The starting design is an antibody Fv modelled against a DUF2283 domain-containing protein from Thermofilaceae. Structures and the effects of sequence changes alike are computed predictions, not measurements.

Target sequence: MFRSVYDVSSNSLKIVTLEGKEPVKTLKAGEDILIRVDEHGNVLEIEFRDPKKIISTLLKSYLEAPTV

Starting design: VH: QVQLVQSGAEVKKPGSSVKVSCKASGGSISNSIISWVRQAPGQGLEWMGWISLLEDKENYAQKFQGRVIITADESSNTAYMELNSLKSEDTAVYYCAKHPSSEEGGILIIDRSELDIWGQGTMVTVSS VL: DIVLTQTPLSLPVSLGDQASISCRSSQSLLDSSGYTFLHWYLQKPGQSPKLLIYKVSNRFSGVPDRFSGSGSGTDFTLKISRVEAEDLGVYFCSQSKENNIFTFGAGTKLELK

Predicted complex (target, then binder):
Amino acid sequence: MFRSVYDVSSNSLKIVTLEGKEPVKTLKAGEDILIRVDEHGNVLEIEFRDPKKIISTLLKSYLEAPTV
Amino acid sequence: QVQLVQSGAEVKKPGSSVKVSCKASGGSISNSIISWVRQAPGQGLEWMGWISLLEDKENYAQKFQGRVIITADESSNTAYMELNSLKSEDTAVYYCAKHPSSEEGGILIIDRSELDIWGQGTMVTVSS
Amino acid sequence: DIVLTQTPLSLPVSLGDQASISCRSSQSLLDSSGYTFLHWYLQKPGQSPKLLIYKVSNRFSGVPDRFSGSGSGTDFTLKISRVEAEDLGVYFCSQSKENNIFTFGAGTKLELK
């Protein structure tokens, strides 16, 4: 089960996908997304910086999707 | 190729502070994690801490917590290590070293494990 | 607090000898992902350290294949199949297993008899 944590000081939303492991690599995708992984690329944590914009974009995409 | 060039040797008195610089070329320090490692004369290597501008994080070895400040300035592409309250046992060569980084398909990847590029070292002598 | 113990501290050799350097960890270096973050560095006289082997057995770019690393858990070995003059210097093992905290072995000096 994913766990989400908002960090006010960094204005970031973190989604923890695997607990109990330490990241060894960090991937930066664009300006706002950091992905922390182990050596095999298993995702441990996803950080969204300035998450209001990202959440708004995802919600808009979902609401505009065609209905079946 | 990334290269790290450090500031020159310094002679300091006990109780003072030193700030060593580490200028990168061939890559941005914002895309790298920089560690500081020291070596007392005739001795081994001792890790002091690292900084990641990308993650807005730094981490210090417990031995140096409270005495060391590691910073970086993106505009000058330079990392810094400041060591306060110097003692004679702080006499050492201080190295900056870079952790691996790469870019694949527009995605920056930084790695926190080995140290692949090292600066030339800065001798700091603390004597009364 | 992971301690790395290298043996021997000094290794006198003749050119062309095989050399073997041991690094022993106070705790297993196997992380929860099944990986081991043990690295080897060479510091030649008057130079900064340079990476040789990372993550136990991977040779860094430009490192000759006469260097090999092996081991698991707590016991690790660096081997040089035929020592050359350029291989002389001090070899350090290093670990970065937990919380990206780094420690180094005390070093092994490879020197001529």

Numbering is sequential along each chain; H: and L: mark the binder's heavy and light chains, and target residues carry no prefix. CDR-H3 lies along a target strand, with H:L108, H:I110 and H:R112 forming backbone hydrogen bonds to K28, T26 and V24, while H:I107 and H:I109 rest against L27. From CDR-H2, H:L54 touches K28 and L34, and H:E55 forms a salt bridge with R36. The light chain meets V24 and the loop from D38 to H40. This design is the current lead until a variant improves on it.

Trial 1 makes H:K57->E + L:S32->E + L:S33->H + L:K55->Y, a set classed as reducing predicted affinity. The variant cannot be placed reliably, so its contacts are unknown. Glutamate might relieve the like-charge pairing of H:K57 with R36, but tyrosine cannot keep the salt bridge from L:K55 to E39, and the serine bonded to D38 is also replaced.

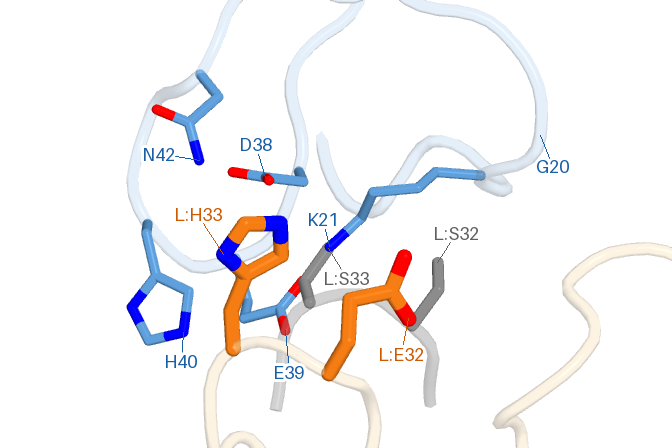
L:S33->H + L:S32->E near K21, D38 and H40, with old side chains gray, new ones orange and target residues blue. These views use one predicted model apiece and draw its polar contacts as dashes; only those that persist from model to model count as bonds in the text.

Trial 2, H:L54->I + H:L108->I + L:Y35->K + L:K55->R, can be thought of as a downgrade to predicted binding. No dependable pose emerges. Both leucines lie against K28 in the lead, and isoleucine, branching nearer the backbone, may fit differently. The ring that meets E39 and H40 is removed too, so the cause is unresolved.

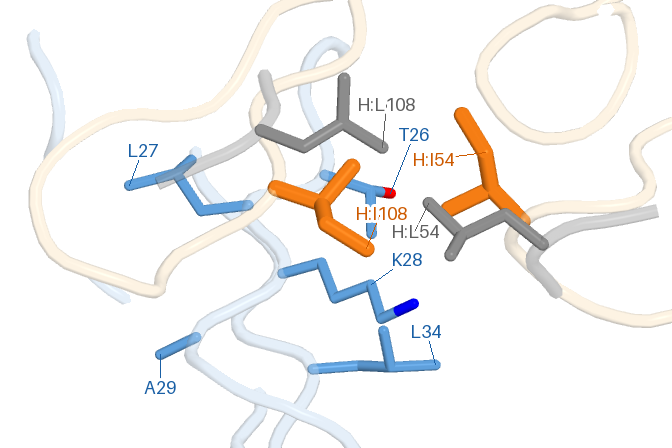
H:L54->I + H:L108->I near K28 and L34, with the variant laid onto the earlier pose.

Trial 3 examines H:D111->L, which diminishes predicted binding. The aspartate sits against K25 and close to the similarly charged E39; with leucine, the placement becomes uncertain. A negative charge beside the lysine may be worth more than the repulsion from E39 costs.

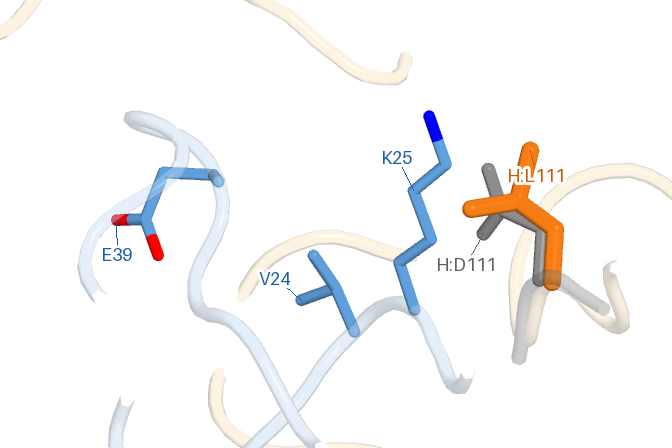
H:D111->L beside V24, K25 and E39.

In trial 4, H:D56->Q + H:I109->A + H:I110->Q + L:Y35->N shifts predicted binding unfavorably. The isoleucines originally cover K25, T26 and L27, whereas alanine is much smaller and glutamine is polar. Lost nonpolar coverage is a plausible cause, though the variant has no trustworthy pose to confirm it.

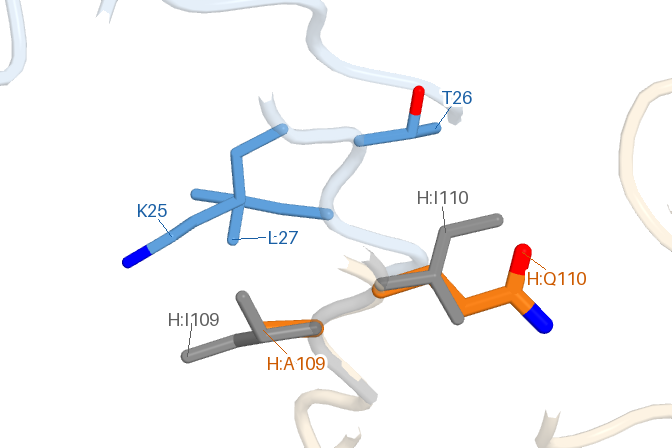
H:I110->Q + H:I109->A along K25, T26 and L27.

Trial 5, H:G106->D + H:I107->P + H:I109->S + L:Y35->K, is classed as strongly reducing predicted affinity. The binding geometry is left undetermined. Both isoleucines that contact L27 are removed, and proline in place of one restricts the backbone just before the strand pairing, although no single substitution can be blamed.

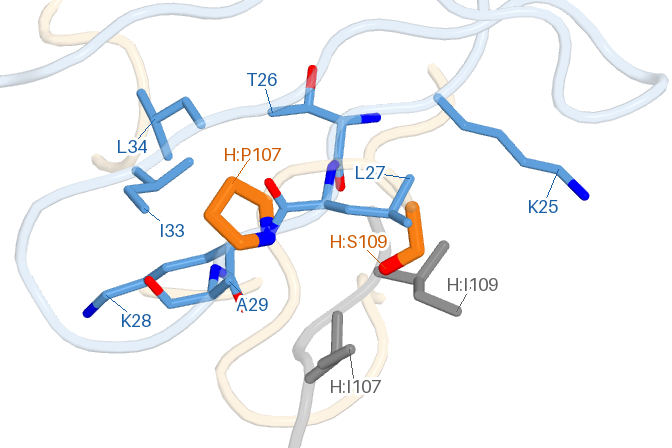
H:I107->P + H:I109->S near K25, L27 and K28, with the variant laid onto the earlier pose.

Trial 6, H:E114->R, amounts to a large upgrade in predicted binding and becomes the current lead. Neither side chain makes a consistent target contact. Elsewhere, H:R112 gains contact with P23 and L:S33 with H40, while L:Y35 loses its hydrogen bond to H40. The charge reversal may act indirectly through the conformation of CDR-H3, but the contacts do not explain so large a gain.

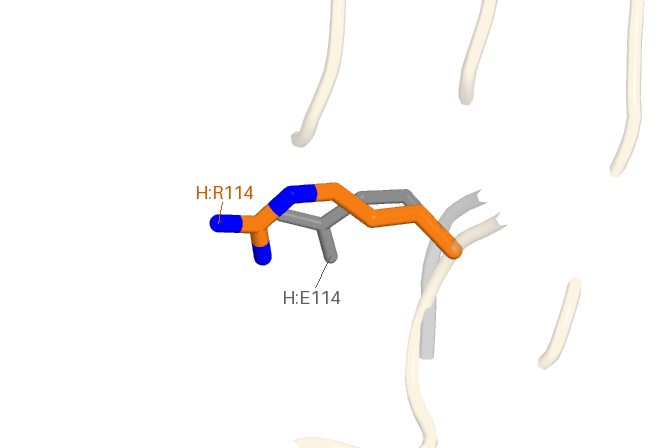
H:E114->R, with no target residue close enough to be drawn.

Trial 7 examines H:L54->R + H:L108->Q, and predicted binding is diminished. The leucines leave their site at K28 as the binder takes a different pose: the arginine bonds to the backbone of S4, the glutamine pairs its backbone with S4 and Y6, and both touch V5. Polar replacements may be poorly suited to the nonpolar surface of L34 and the K28 stem.

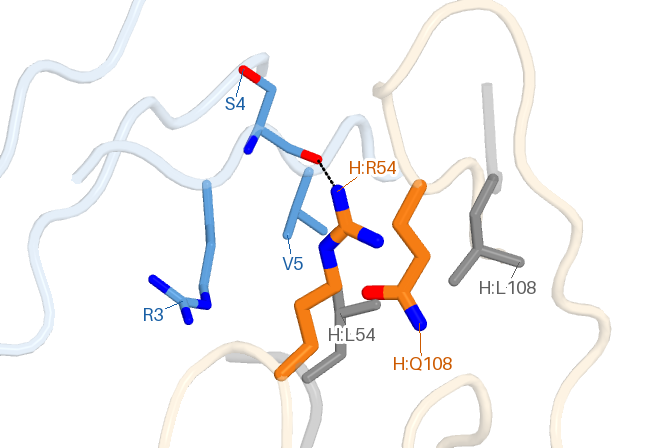
H:L54->R + H:L108->Q near R3, S4 and V5, with the old binder laid onto the new pose.

In trial 8, H:L108->W + L:S32->G + L:S33->T + L:Y35->N moves predicted binding in the unfavorable direction. Tryptophan keeps the backbone pairing with K28 but loses the side-chain contact, and threonine lacks the serine's hydrogen bond to D38. Asparagine hydrogen-bonds to H40 where the ring formerly lay against it. The pose shifts, separating H:I109 from K25 and L:N99 from E22, which suggests a generally looser fit.

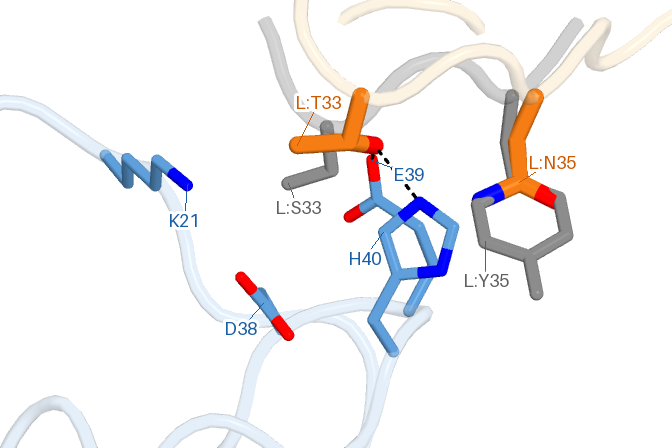
L:S33->T + L:Y35->N beside K21, D38, E39 and H40.

Trial 9, H:E55->D, is classed as reducing predicted affinity. Glutamate hydrogen-bonds to T26 and forms a salt bridge with R36; aspartate has no stable target contact, and the binder adopts another pose. Since the whole binder moves, this does not establish that the shorter acid cannot reach those partners.

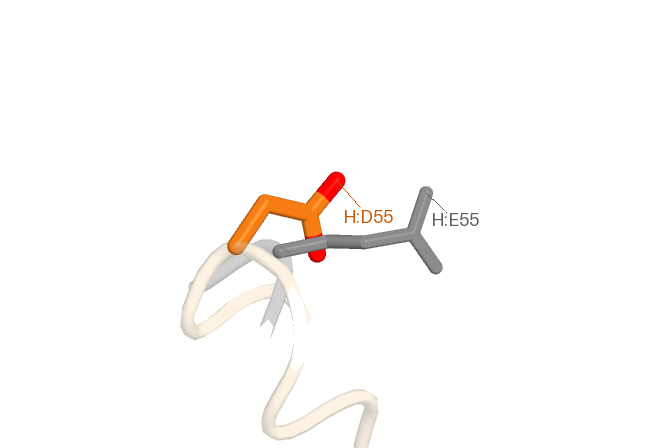
H:E55->D, with the old binder laid onto the new pose and no target residue close enough to be drawn.

Trial 10, H:R112->W, represents a large downgrade in predicted binding. Arginine contacts P23 and V24 and pairs with the V24 backbone. Tryptophan lies over V24, K25 and T26 without that pairing, and H:E55 and H:I110 no longer rest against T26. New contacts from H:N31 to K28 and H:L54 to T26 do not compensate. The bulky ring probably disturbs the alignment of loop and strand.

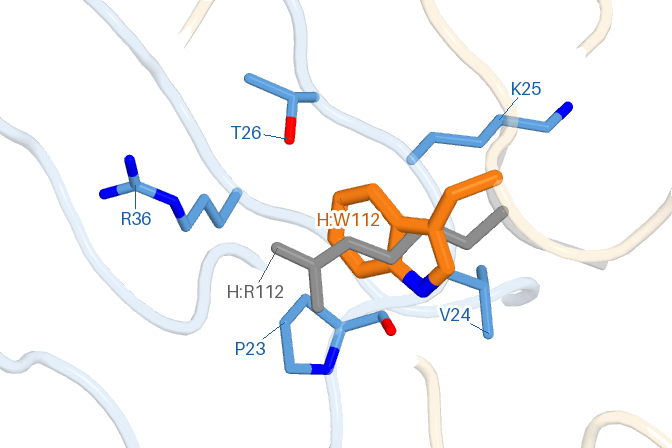
H:R112->W near P23, V24, K25, T26 and R36.

Trial 11 examines L:F37->W, which greatly diminishes predicted binding. Phenylalanine fits against V24 and E39, whereas the tryptophan variant finds no convincing placement. The space may be too narrow for a double ring.

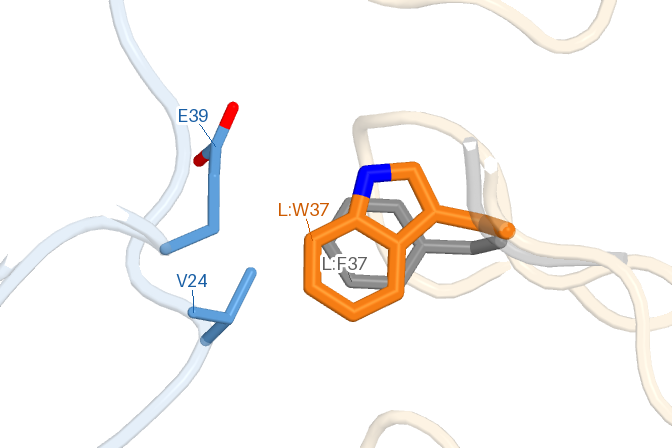
L:F37->W beside V24 and E39.

In trial 12, H:E103->N + H:I110->L + H:L115->I + L:S33->D shifts predicted binding favorably, and the whole set enters the current lead. The aspartate gives up the serine's hydrogen bond to D38 but gains a salt bridge with K21 and keeps its hold on H40, despite the like charge of D38. H:L110 retains only the backbone pairing with T26, and the other two positions make no consistent target contact. The salt bridge is an attractive explanation, but its contribution is not isolated.

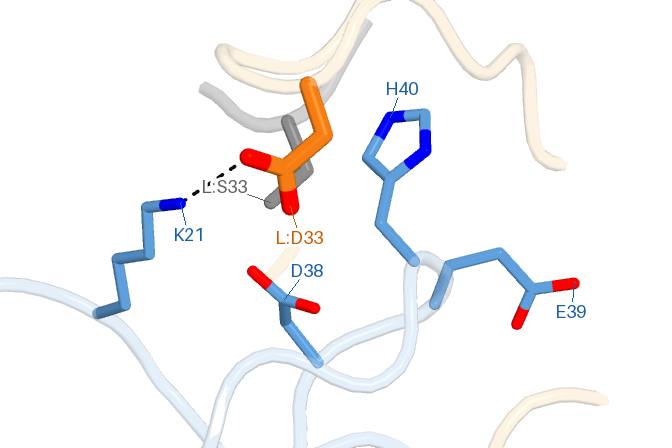
L:S33->D among K21, D38, E39 and H40.

Trial 13 applies H:E55->D to this lead; it is classed as neutral for predicted affinity and is not retained. Aspartate now preserves both the hydrogen bond to T26 and the salt bridge with R36, while H:K57 loses its proximity to K14. The shorter acid can therefore reach, and the contrast with trial 9 suggests that its effect depends on the surrounding sequence.

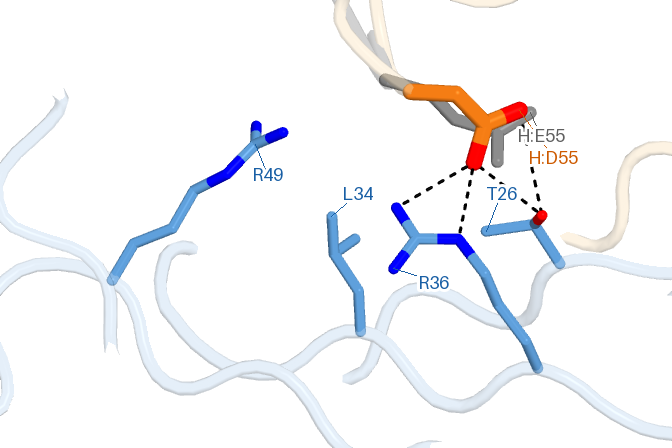
H:E55->D near T26, L34, R36 and R49.

Trial 14, H:L54->V + L:F37->K, is best regarded as a large downgrade in predicted binding. Valine keeps K28 but falls short of L34, and lysine keeps E39 but loses V24. L:D33 also gives up its salt bridge with K21 and approaches the acidic E39, and H:R112 parts from P23. These losses may act together.

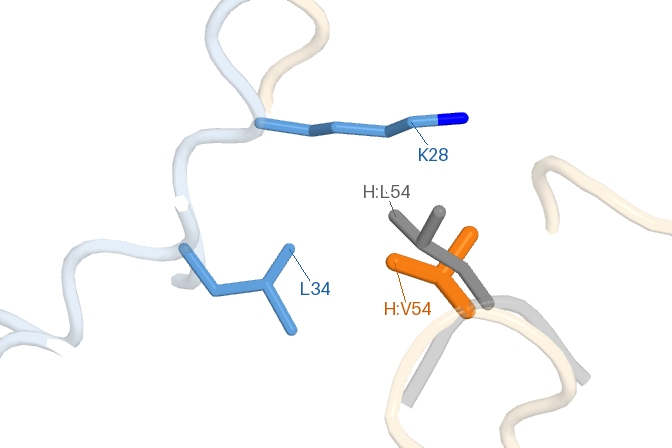
H:L54->V beside K28 and L34.

Trial 15 examines H:L110->F + L:D33->S + L:G34->V + L:F37->L, and predicted binding is sharply diminished. No reliable arrangement is obtained. The set removes the charge that pairs with K21 and the ring against V24, while adding bulk near T26 and H40; any of these could matter.

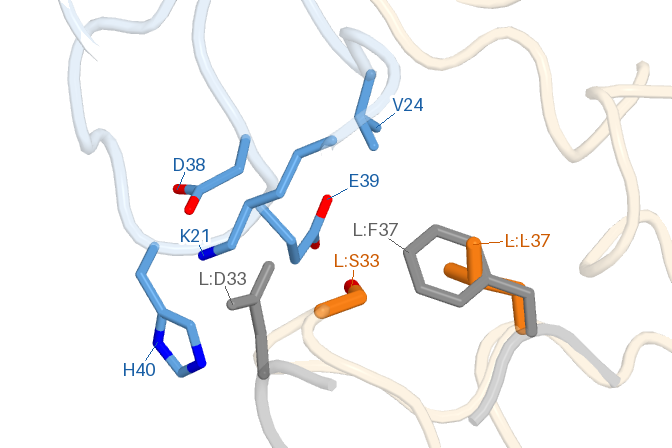
L:D33->S + L:F37->L near K21, V24, D38 and E39, with the variant laid onto the earlier pose.

In trial 16, H:L54->N + H:L108->S + H:R112->L + L:F37->L shifts predicted binding very unfavorably. The pose is again uncertain. Small polar residues replace both leucines at K28, and both side chains flanking V24 change, so the strand may lose support at each end.

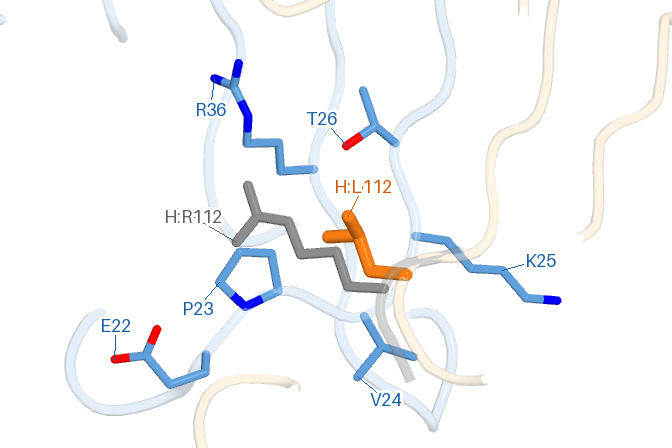
H:R112->L near E22, P23, V24 and R36.

Trial 17, H:S32->H + L:S96->N, is classed as enhancing predicted affinity, and both substitutions pass into the current lead. Neither position, in CDR-H1 and CDR-L3 respectively, contacts the target consistently before or after. They might support neighboring loops, but the contacts offer no explanation.

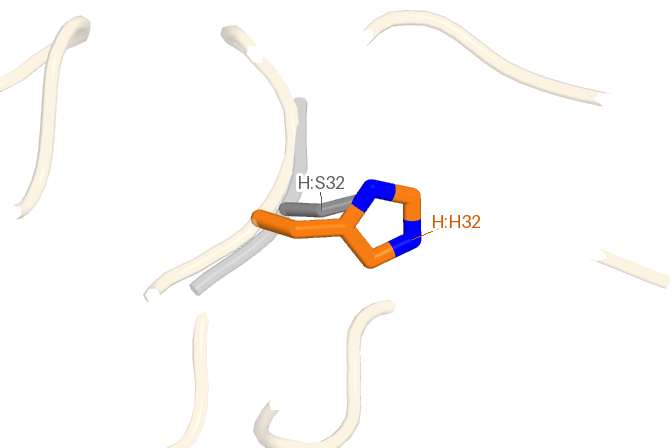
H:S32->H, with no target residue close enough to be drawn.

Trial 18, H:L54->M + L:F37->Y, can be thought of as neutral for predicted binding and is not retained. Methionine keeps K28 and the backbone bond to R49 but loses L34, and tyrosine only grazes V24 and E39. H:R112 gains a salt bridge with E22 and L:D33 withdraws from D38, while H:D111 approaches the like charge of E39. Gains and losses appear to balance.

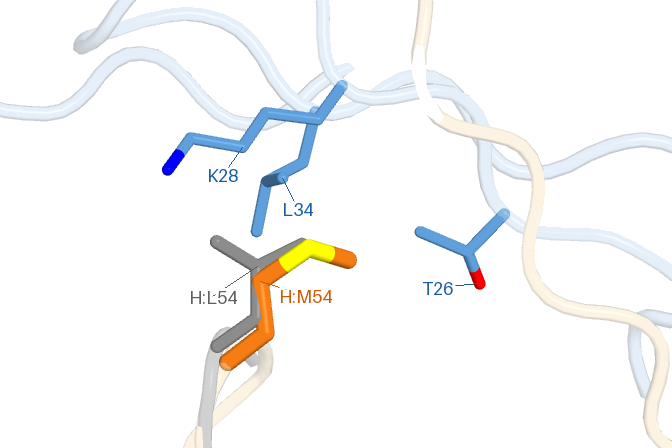
H:L54->M near T26, K28 and L34.

The best design overall is that of trial 17, carrying H:S32->H + H:E103->N + H:I110->L + H:E114->R + H:L115->I + L:S33->D + L:S96->N. Its predicted binding is far better than that of the starting design, although the modelled interface is only moderately certain.

Final design: VH: QVQLVQSGAEVKKPGSSVKVSCKASGGSISNHIISWVRQAPGQGLEWMGWISLLEDKENYAQKFQGRVIITADESSNTAYMELNSLKSEDTAVYYCAKHPSSNEGGILILDRSRIDIWGQGTMVTVSS VL: DIVLTQTPLSLPVSLGDQASISCRSSQSLLDSDGYTFLHWYLQKPGQSPKLLIYKVSNRFSGVPDRFSGSGSGTDFTLKISRVEAEDLGVYFCSQNKENNIFTFGAGTKLELK

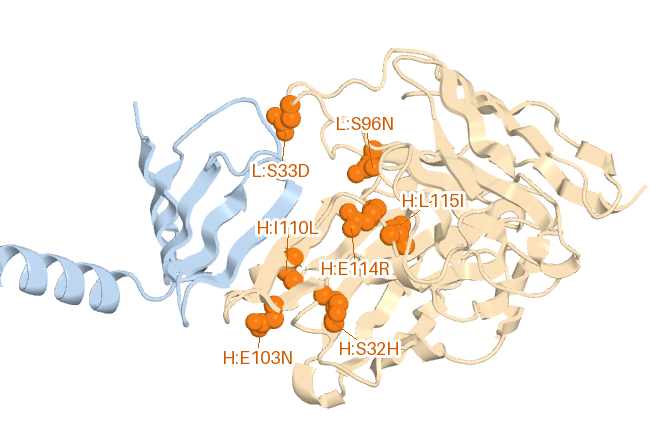
The final complex, with the target pale blue, the binder pale orange and side chains that differ from the start as orange spheres.

For this target, the predictions favor a CDR-H3 that pairs its backbone with V24, T26 and K28. The preferred designs keep aliphatic side chains from H:I107 to H:L110, an acid at H:D111 beside K25, and arginine at H:R112. CDR-H2 supports this pairing with H:L54 against K28 and L34 and an acid at H:E55 facing T26 and R36, glutamate being the safer choice across backgrounds. On the light chain, the favored arrangement has a single aromatic ring at L:F37, tyrosine at L:Y35 against E39 and H40, and complementary charges from L:D33 to K21 and L:K55 to E39, although the last three positions are never varied alone. Residues outside the contact surface also count, most clearly H:R114.

The predictions disfavor tryptophan in place of H:R112 or L:F37, leucine in place of H:D111, and combinations that shrink the nonpolar side chains along the strand or make them polar. Like charges near R36 and D38 persist in the best design, so their presence alone is a weak reason to change a residue.